# Side-chain replacements in a nanobody directed at a TipAS domain

A site that mixes aromatic rings, exposed backbone and charges of both signs poses a chemical problem: a binder must cover the nonpolar surface while compensating the polar groups it shields from water. Here such a site is formed by helices and loops of a bacterial TipAS antibiotic-recognition domain-containing protein, and the binders are a ranked series of nanobody variants. Every structure and outcome is computed, and none is measured.

Target sequence: MNEEILNKGYSASLEFGENFHKPIIDIVAELYPYIPDDEKNSIADYIGQTRDAIENFFYDKYDYKNEKANKELQHQGKQWIEKKYCWMNSENINRAAVQGMYYAWHS

Starting nanobody: EVQLVESGGGLVQPGRSLTLSCAASGFIRSIRIYGWYRQAPGKQRELVAAIRGGLTNYADSVKGRFTISRDNAKNSIYLQMNSLRPEDTALYYCAALNRRAGVLYWGQGTQVTVSS

Predicted starting complex, target first:
């Protein structure tokens, strides 16, 4: 998969407003309307899986009763994302970790 | 499987308020996003409001008048509707959303009618 497309699609999927609830396939289709439909679907599915995995990482490890662990969690998460998703740029890694902490806290 | 049950609809005069409630049950652990949609006669179903955690988004036509909220302990989603207008008349649906698939589950709907 093209790393530029993955980073742009992933970044757009992190935006608030309508994008926090808009289907990822619709985001990909707006950004790249002329790529084949099966490619759009594959990209959107992979971005969705990536978001789920990252959000679950923070959700599973966040502990309201353990502030020390939570202080380290954002840093640990950035390192984990960087190792697992070598295509992801630093801006997206940072935003993903910040949002992961946010959603885990509000869970 | 997830069940969504709306309540709180009715007939009200313009300018009045209503609160819609949606009780979510079943396998809701993976559901992160909920929304309220509405469908007026002869129109397409439209998003009114969506909520995930502390984030909310509203259709322009309802901003400042409607508020979506969630009570995680009760697995319930609310739509506070203030300053109701005749154009708010519609069947209102609670929805559970997934970023990959769009709306996964719909409620049966609750009717809101705003008329003098």
């Amino acid at each position: 998969m093209n790393e530029e497309i993955l980073n742009k699609g992933y970044s757009a999927s992190l935006e608030f407003g309508e994008n926090f609830h808009k289907p990822i396939i619709d985001i990909v289709a707006e950004l790249y309307p002329y790529i084949p439909d099966d490619e759009k679907n594959s990209i959107a599915d992979y971005i969705g899986q990536t978001r789920d995995a990252i959000e679950n990482f923070f959700y599973d490890k966040y502990d309201y009763k353990n502030e020390k662990a939570n202080k380290e969690l954002q840093h640990q998460g950035k390192q984990w994302i960087e190792k697992k998703y070598c295509w992801m740029n630093s801006e997206n890694i940072n935003r993903a970790a910040v949002q992961g902490m946010y959603y885990a806290w509000h869970s | 499987e997830v069940q969504l049950v709306e309540s709180g609809g009715g007939l009200v005069q313009p300018g009045r308020s209503l609160t819609l409630s949606c009780a979510a049950s079943g396998f809701i652990r993976s559901i992160r996003i909920y929304g309220w949609y509405r469908q007026a006669p002869g129109k397409q179903r439209e998003l009114v409001a969506a909520i995930r955690g502390g984030l909310t988004n509203y259709a322009d036509s309802v901003k400042g008048r409607f508020t979506i909220s969630r009570d995680n302990a009760k697995n319930s989603i609310y739509l506070q509707m203030n300053s109701l207008r005749p154009e708010d008349t519609a069947l209102y649906y609670c929805a559970a959303l997934n970023r990959r698939a769009g709306v996964l589950y719909w409620g049966q709907g609750t009717q809101v009618t705003v008329s003098s």

Numbering runs sequentially along each chain rather than following an antibody scheme. In the starting design, which is the first current lead, binder I33, A50, R52, L55 and N57 gather around target F20. Binder R32 hydrogen-bonds to target N56, while binder R52 and R100 form salt bridges with target E55 and D52, respectively.

## Trial 1: R99Y

Relative to the current lead, R99Y in CDR3 makes the nanobody a better predicted binder. The arginine hydrogen-bonds to the backbone of target S13, N19 and K22, but lies near the positive target R51. Tyrosine keeps a backbone hydrogen bond with target I24, lies against R51, D52 and E55, and hydrogen-bonds to D52. Exchanging repulsion for packing probably explains the gain, and Y99 is carried forward.

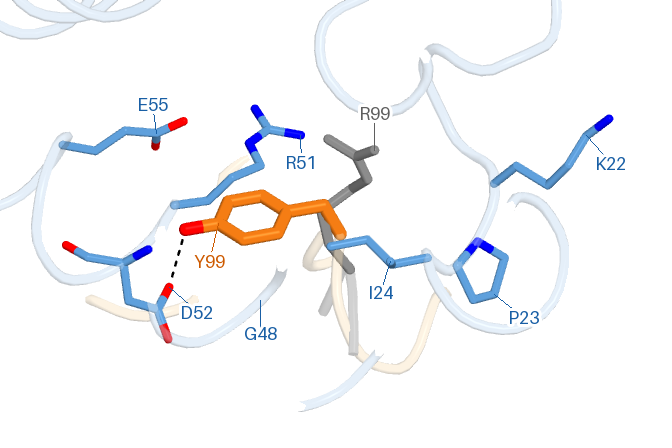
R99Y near target I24, R51, D52 and E55, with the old side chain gray, the new one orange and target residues blue. In every panel, a dashed line is a polar contact in that particular model; the text follows the consensus of the predictions, so the two can differ.

## Trial 2: N57Y and R100A

With N57Y in CDR2 and R100A in CDR3, predicted binding improves on the current lead. Tyrosine extends the asparagine's contact with target F20 to E18 and H21. Alanine surrenders the salt bridge to target D52, but its backbone now hydrogen-bonds with that of target I24 and I25. This trial alone cannot apportion the credit, and both replacements are kept.

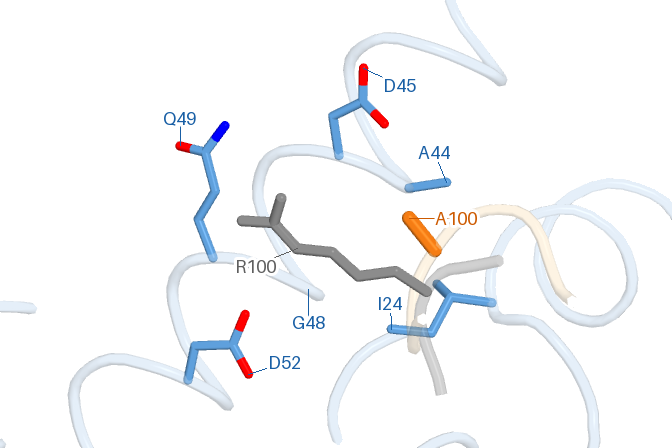
R100A beside target I24, A44, G48 and D52.

## Trial 3: Y57N

Y57N versus the current lead is a predicted tie. The restored asparagine touches target E18 and F20 and hydrogen-bonds to H21 and the E18 backbone, apparently compensating for the missing ring. Because this variant retains A100, the preceding gain probably comes mainly from R100A. The lead keeps Y57.

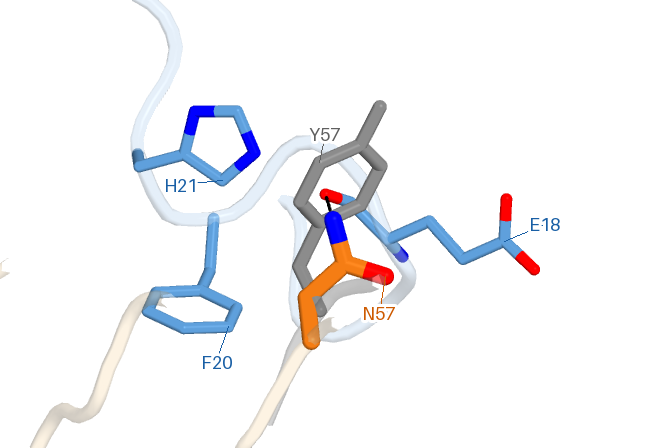
Y57N beside target E18, F20 and H21.

## Trial 4: R32Y and A101L

Compared with the current lead, R32Y in CDR1 and A101L in CDR3 give a poorer predicted binder. In the lead, binder R32 forms salt bridges with target D52 and E55 and a hydrogen bond with N56, while binder A101 only grazes target P23 and I25. Neither new side chain holds a lasting contact. The lost charge pairing is a plausible cause, though it is not isolated here, and the pair is dropped.

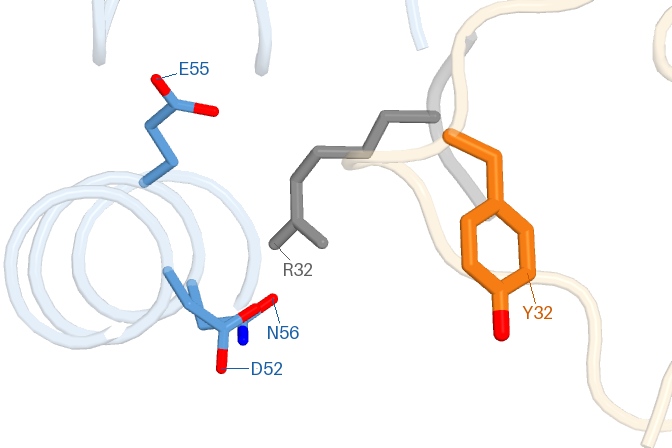
R32Y with target D52, E55 and N56.

## Trial 5: L55I

For L55I in CDR2, predicted binding is essentially unchanged from the current lead. Both isomers rest on target F16 and F20. Isoleucine also reaches target Y102, while binder I33 and A50 lose touch with target H21. This aromatic patch seems to accept either branching pattern, and L55 stays.

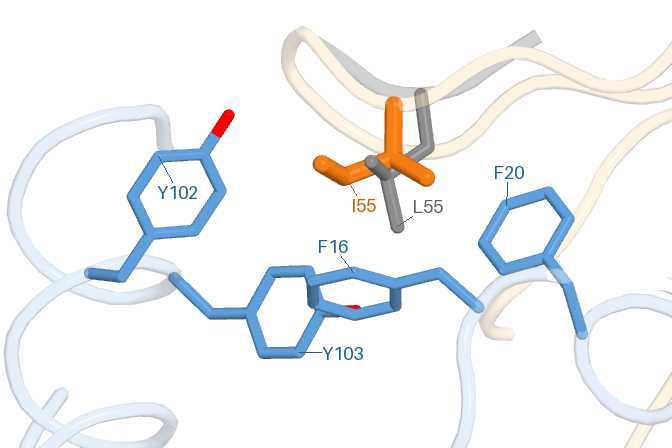
L55I among target F16, F20, Y102 and Y103.

## Trial 6: I33V

Between I33V in CDR1 and the current lead, the predicted advantage goes to the lead. Isoleucine contacts target H21, whereas the shorter valine contacts F20. Binder A100 also loses its backbone hydrogen bonds to target I24 and I25, suggesting that a small packing change can alter how CDR3 sits. I33 is retained.

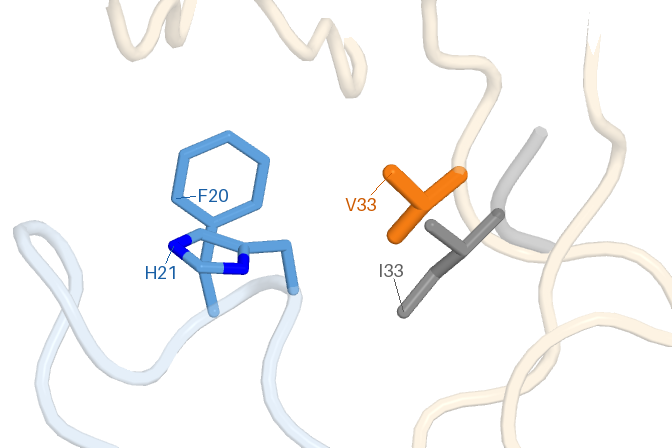
I33V beside target F20 and H21.

## Trial 7: Y57F

Relative to the current lead, Y57F yields an equivalent predicted binder. Phenylalanine covers target E18, F20 and H21 just as tyrosine does, so the hydroxyl appears to contribute little. The lead is unchanged.

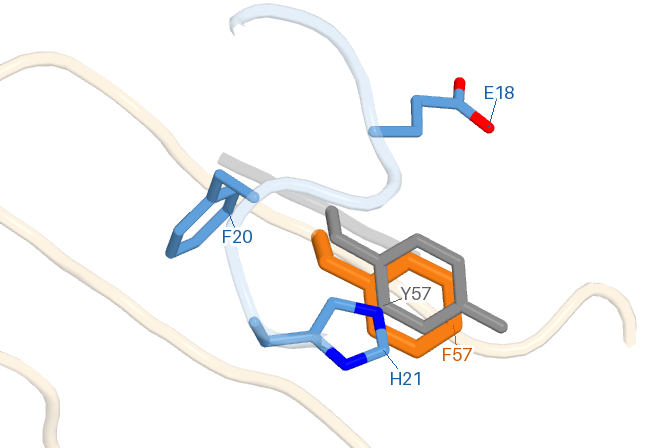
Y57F with target E18, F20 and H21.

## Trial 8: R32Q

With R32Q, predicted binding is greatly weakened relative to the current lead. Glutamine can donate hydrogen bonds, but it is shorter and neutral, and it sustains none of the arginine's contacts with target D52, E55 and N56. Some backbone pairing between CDR3 and the target also disappears. Polarity alone seems insufficient at this acidic patch, and R32 stays.

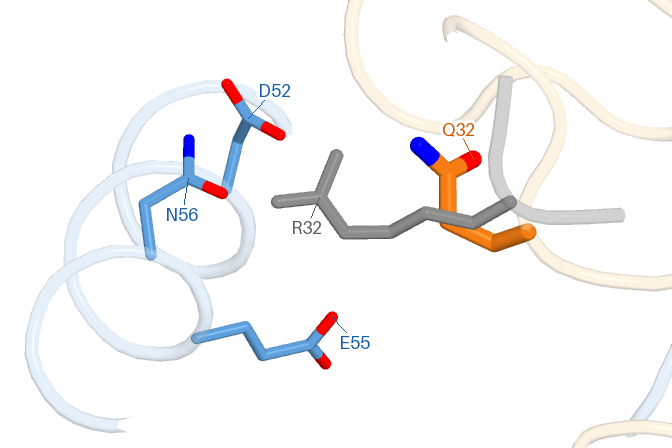
R32Q near target D52, E55 and N56.

## Trial 9: R52K and Y57I

When the CDR2 pair R52K and Y57I is set against the current lead, the prediction favors the lead. Lysine preserves the salt bridge to target E55 and the packing against F20 and Y103, adding a hydrogen bond to Y103. Isoleucine keeps the tyrosine's partners. These local contacts do not explain the decline, although binder I33 and A50 both part from target H21. Neither replacement can be blamed individually, and neither is kept.

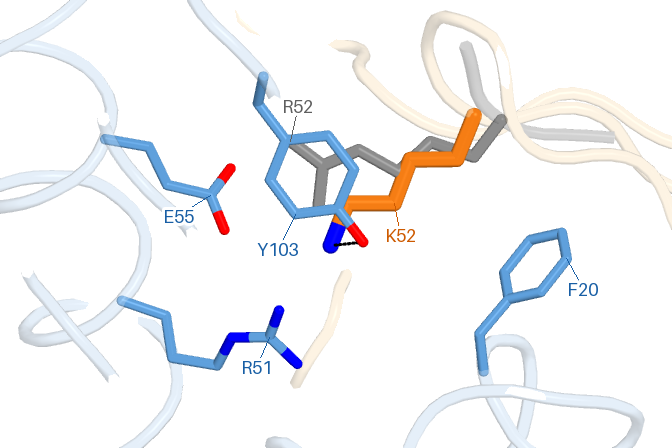
R52K among target F20, R51, E55 and Y103.

## Trial 10: Y57P

Relative to the current lead, Y57P makes the nanobody a poorer predicted binder. Proline touches target F20 but misses E18 and H21, which tyrosine, phenylalanine and asparagine all reach. It also restricts the backbone and lacks an amide hydrogen, which may add to the cost. Y57 remains.

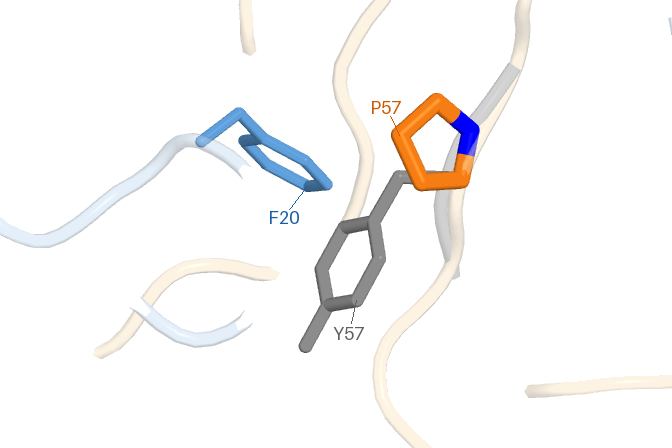
Y57P near target F20, with the old binder laid onto the new pose.

## Trial 11: G53A

For G53A in CDR2, computed binding is improved over the current lead. Glycine scarcely reaches target H106, whereas alanine packs against Y103 and H106 and makes a backbone hydrogen bond to target Y102. The methyl group plausibly fills a small gap and may also steady the loop. A53 joins the lead.

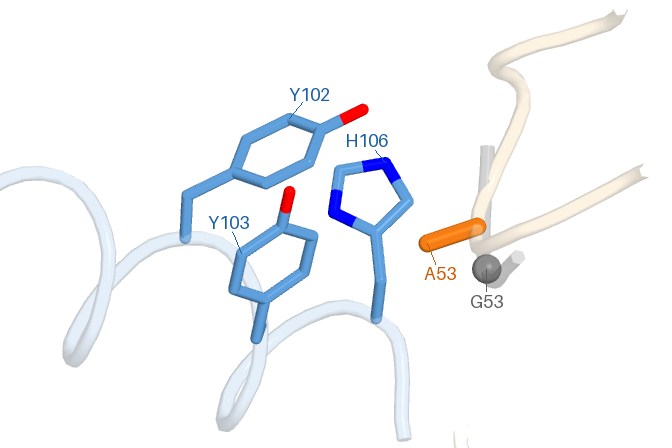
G53A beside target Y102, Y103 and H106.

## Trial 12: R32E and Y57V

R32E with Y57V, versus the current lead, leaves a large predicted advantage with the lead. The variant cannot be placed reliably on the target, so its contacts cannot be read. Glutamate would put a negative charge where arginine pairs with target D52 and E55, and valine would remove the ring beside target F20 and H21. Repulsion is a reasonable suspect, but the effects cannot be separated. Both replacements are discarded.

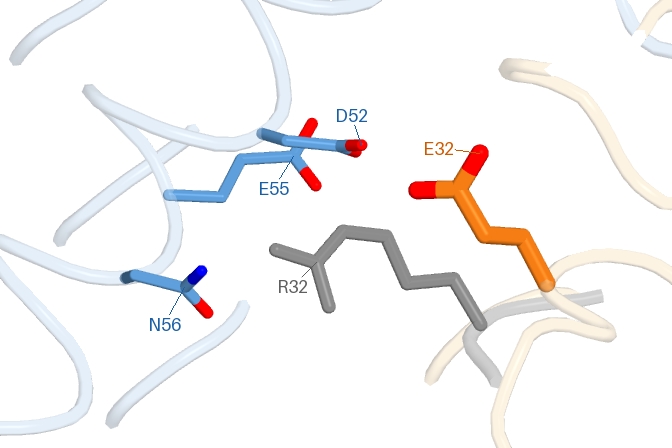
R32E with target D52, E55 and N56.

## Trial 13: R29I and Y99H

Against the current lead, R29I in CDR1 and Y99H in CDR3 produce a poorer predicted binder. Isoleucine gives up packing with target Y59 and a salt bridge to D60, and merely brushes N56. Histidine keeps the backbone bond to target I24 and contact with R51, but loses D52 and E55. Either loss could matter, and the lead keeps R29 and Y99.

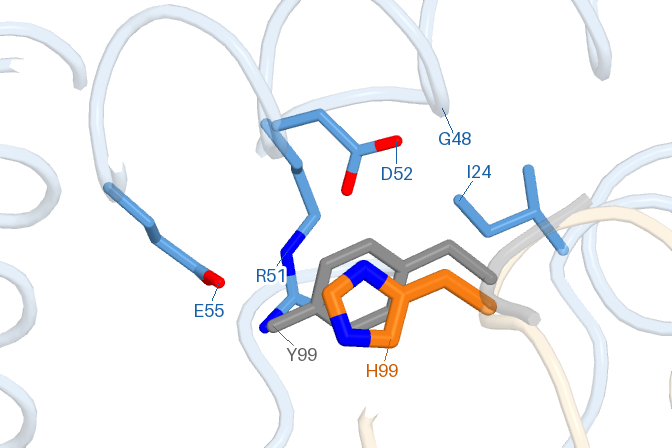
Y99H near target I24, R51, D52 and E55.

## Trial 14: R32Y

With R32Y alone, predicted binding falls far below that of the current lead. Tyrosine finds no stable partner, and the arginine's network with target D52, E55 and N56 is lost. This supports the suspicion raised in trial 4, although the leads differ and the two penalties are not directly comparable. Aromatic bulk appears no substitute for a long, positive side chain, and R32 is retained.

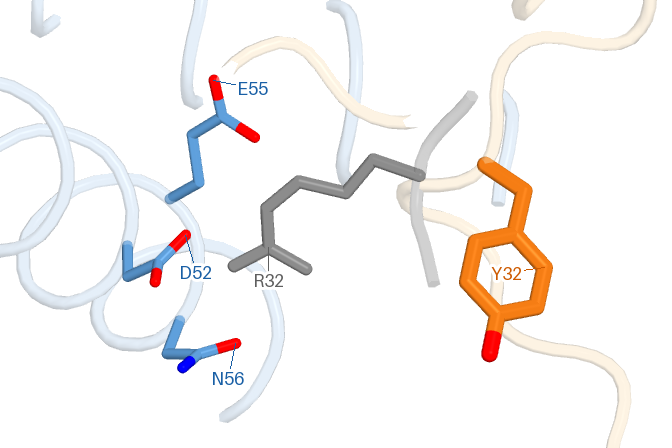
R32Y beside target D52, E55 and N56.

## Trial 15: A53M

A53M and the current lead come out about even in predicted binding. Methionine lies against target H106 and S107, giving up the alanine's contacts with Y102 and Y103. Both residues pack against target H106, which glycine hardly does, so this shared contact may be the useful one. The lead keeps A53.

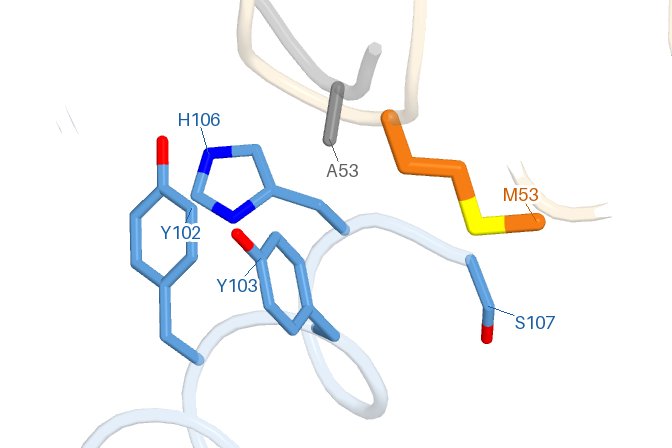
A53M with target Y102, Y103, H106 and S107.

## Trial 16: R52I

Relative to the current lead, R52I makes the nanobody a far poorer predicted binder. Isoleucine still contacts target F20 and Y103 and removes a positive charge from near target R51, but it cannot form the salt bridge to E55. Binder I33 also loses target F20 and H21. The salt bridge and neighboring packing seem to outweigh any relief from repulsion, so R52 stays.

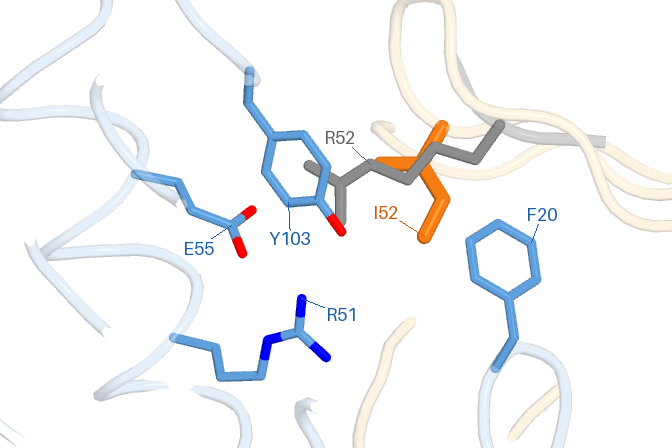
R52I among target F20, R51, E55 and Y103.

## Trial 17: Y57L

For Y57L, modelled binding is much weaker than for the current lead. Leucine touches target G17 and F20 but leaves E18 and H21, and binder I33 and A50 lose target H21 as well. This wider retreat from the histidine may explain why leucine is costly where the polar asparagine is tolerated. Y57 is kept.

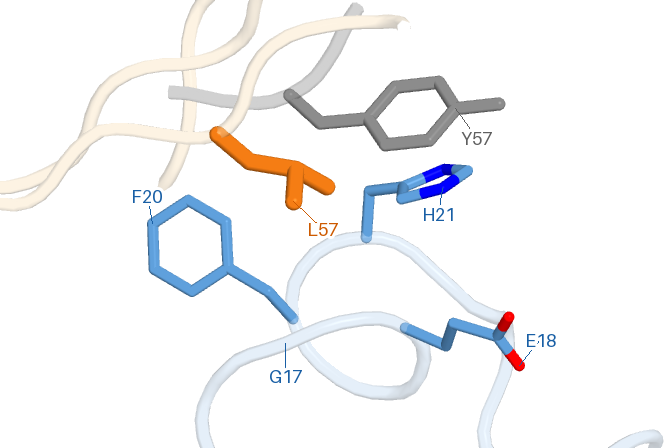
Y57L near target G17, E18, F20 and H21.

## Trial 18: I51M

Between I51M in CDR2 and the current lead, the predicted advantage goes to the variant. Both side chains only skim target F20, and contact with target Y103 passes from binder A53 to L55. The contacts do not explain the gain, though an indirect adjustment of the loop is possible. M51 is carried forward.

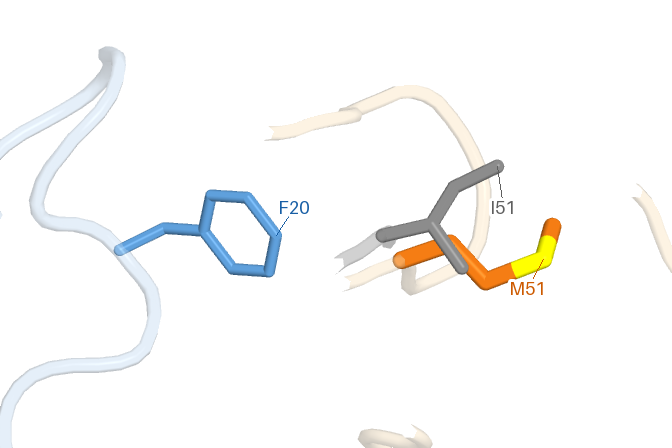
I51M with target F20.

## The design combining I51M, G53A, N57Y, R99Y and R100A

The best design overall carries these five replacements. It is predicted to bind far better than the starting nanobody, and its interface is modelled with confidence.

Final sequence: EVQLVESGGGLVQPGRSLTLSCAASGFIRSIRIYGWYRQAPGKQRELVAAMRAGLTYYADSVKGRFTISRDNAKNSIYLQMNSLRPEDTALYYCAALNYAAGVLYWGQGTQVTVSS

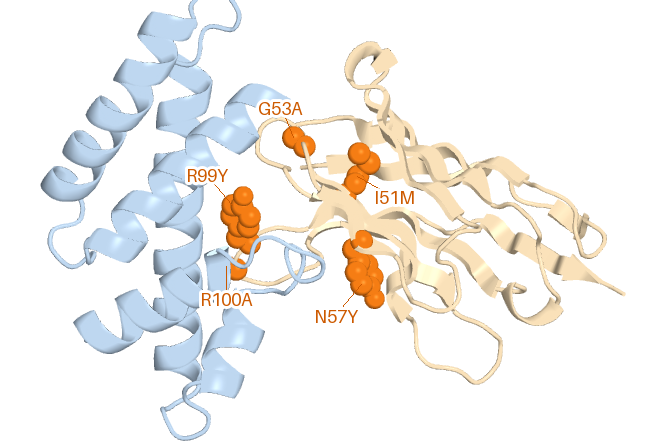
The whole final complex, with the target pale blue, the binder pale orange and the side chains that differ from the start as orange spheres.

## What the predictions favor at this site

The predictions favor long, positive side chains facing the target's acidic helix. Binder R32 pairs with target D52 and E55, and binder R52 pairs with target E55 while lying against F20 and Y103. Positive charge is not preferred everywhere, however. Tyrosine outperforms arginine at binder position 99, next to target R51, and alanine appears preferable at position 100, where the backbone pairs with target I24 and I25.

Around target F20 and H21, fit seems to matter more than hydrophobicity. The binder fares better with isoleucine than valine at position 33, accepts leucine or isoleucine at 55, and accepts tyrosine, phenylalanine or asparagine at 57. At position 53, alanine or methionine supplies contact with target H106. Methionine is favored at binder position 51 for reasons that remain unclear.

The predictions argue against neutral replacements for binder R32 or R52, and probably against an acid at 32. They also disfavor proline or leucine at binder position 57, and suggest caution with any replacement that loosens the backbone pairing between CDR3 and the target.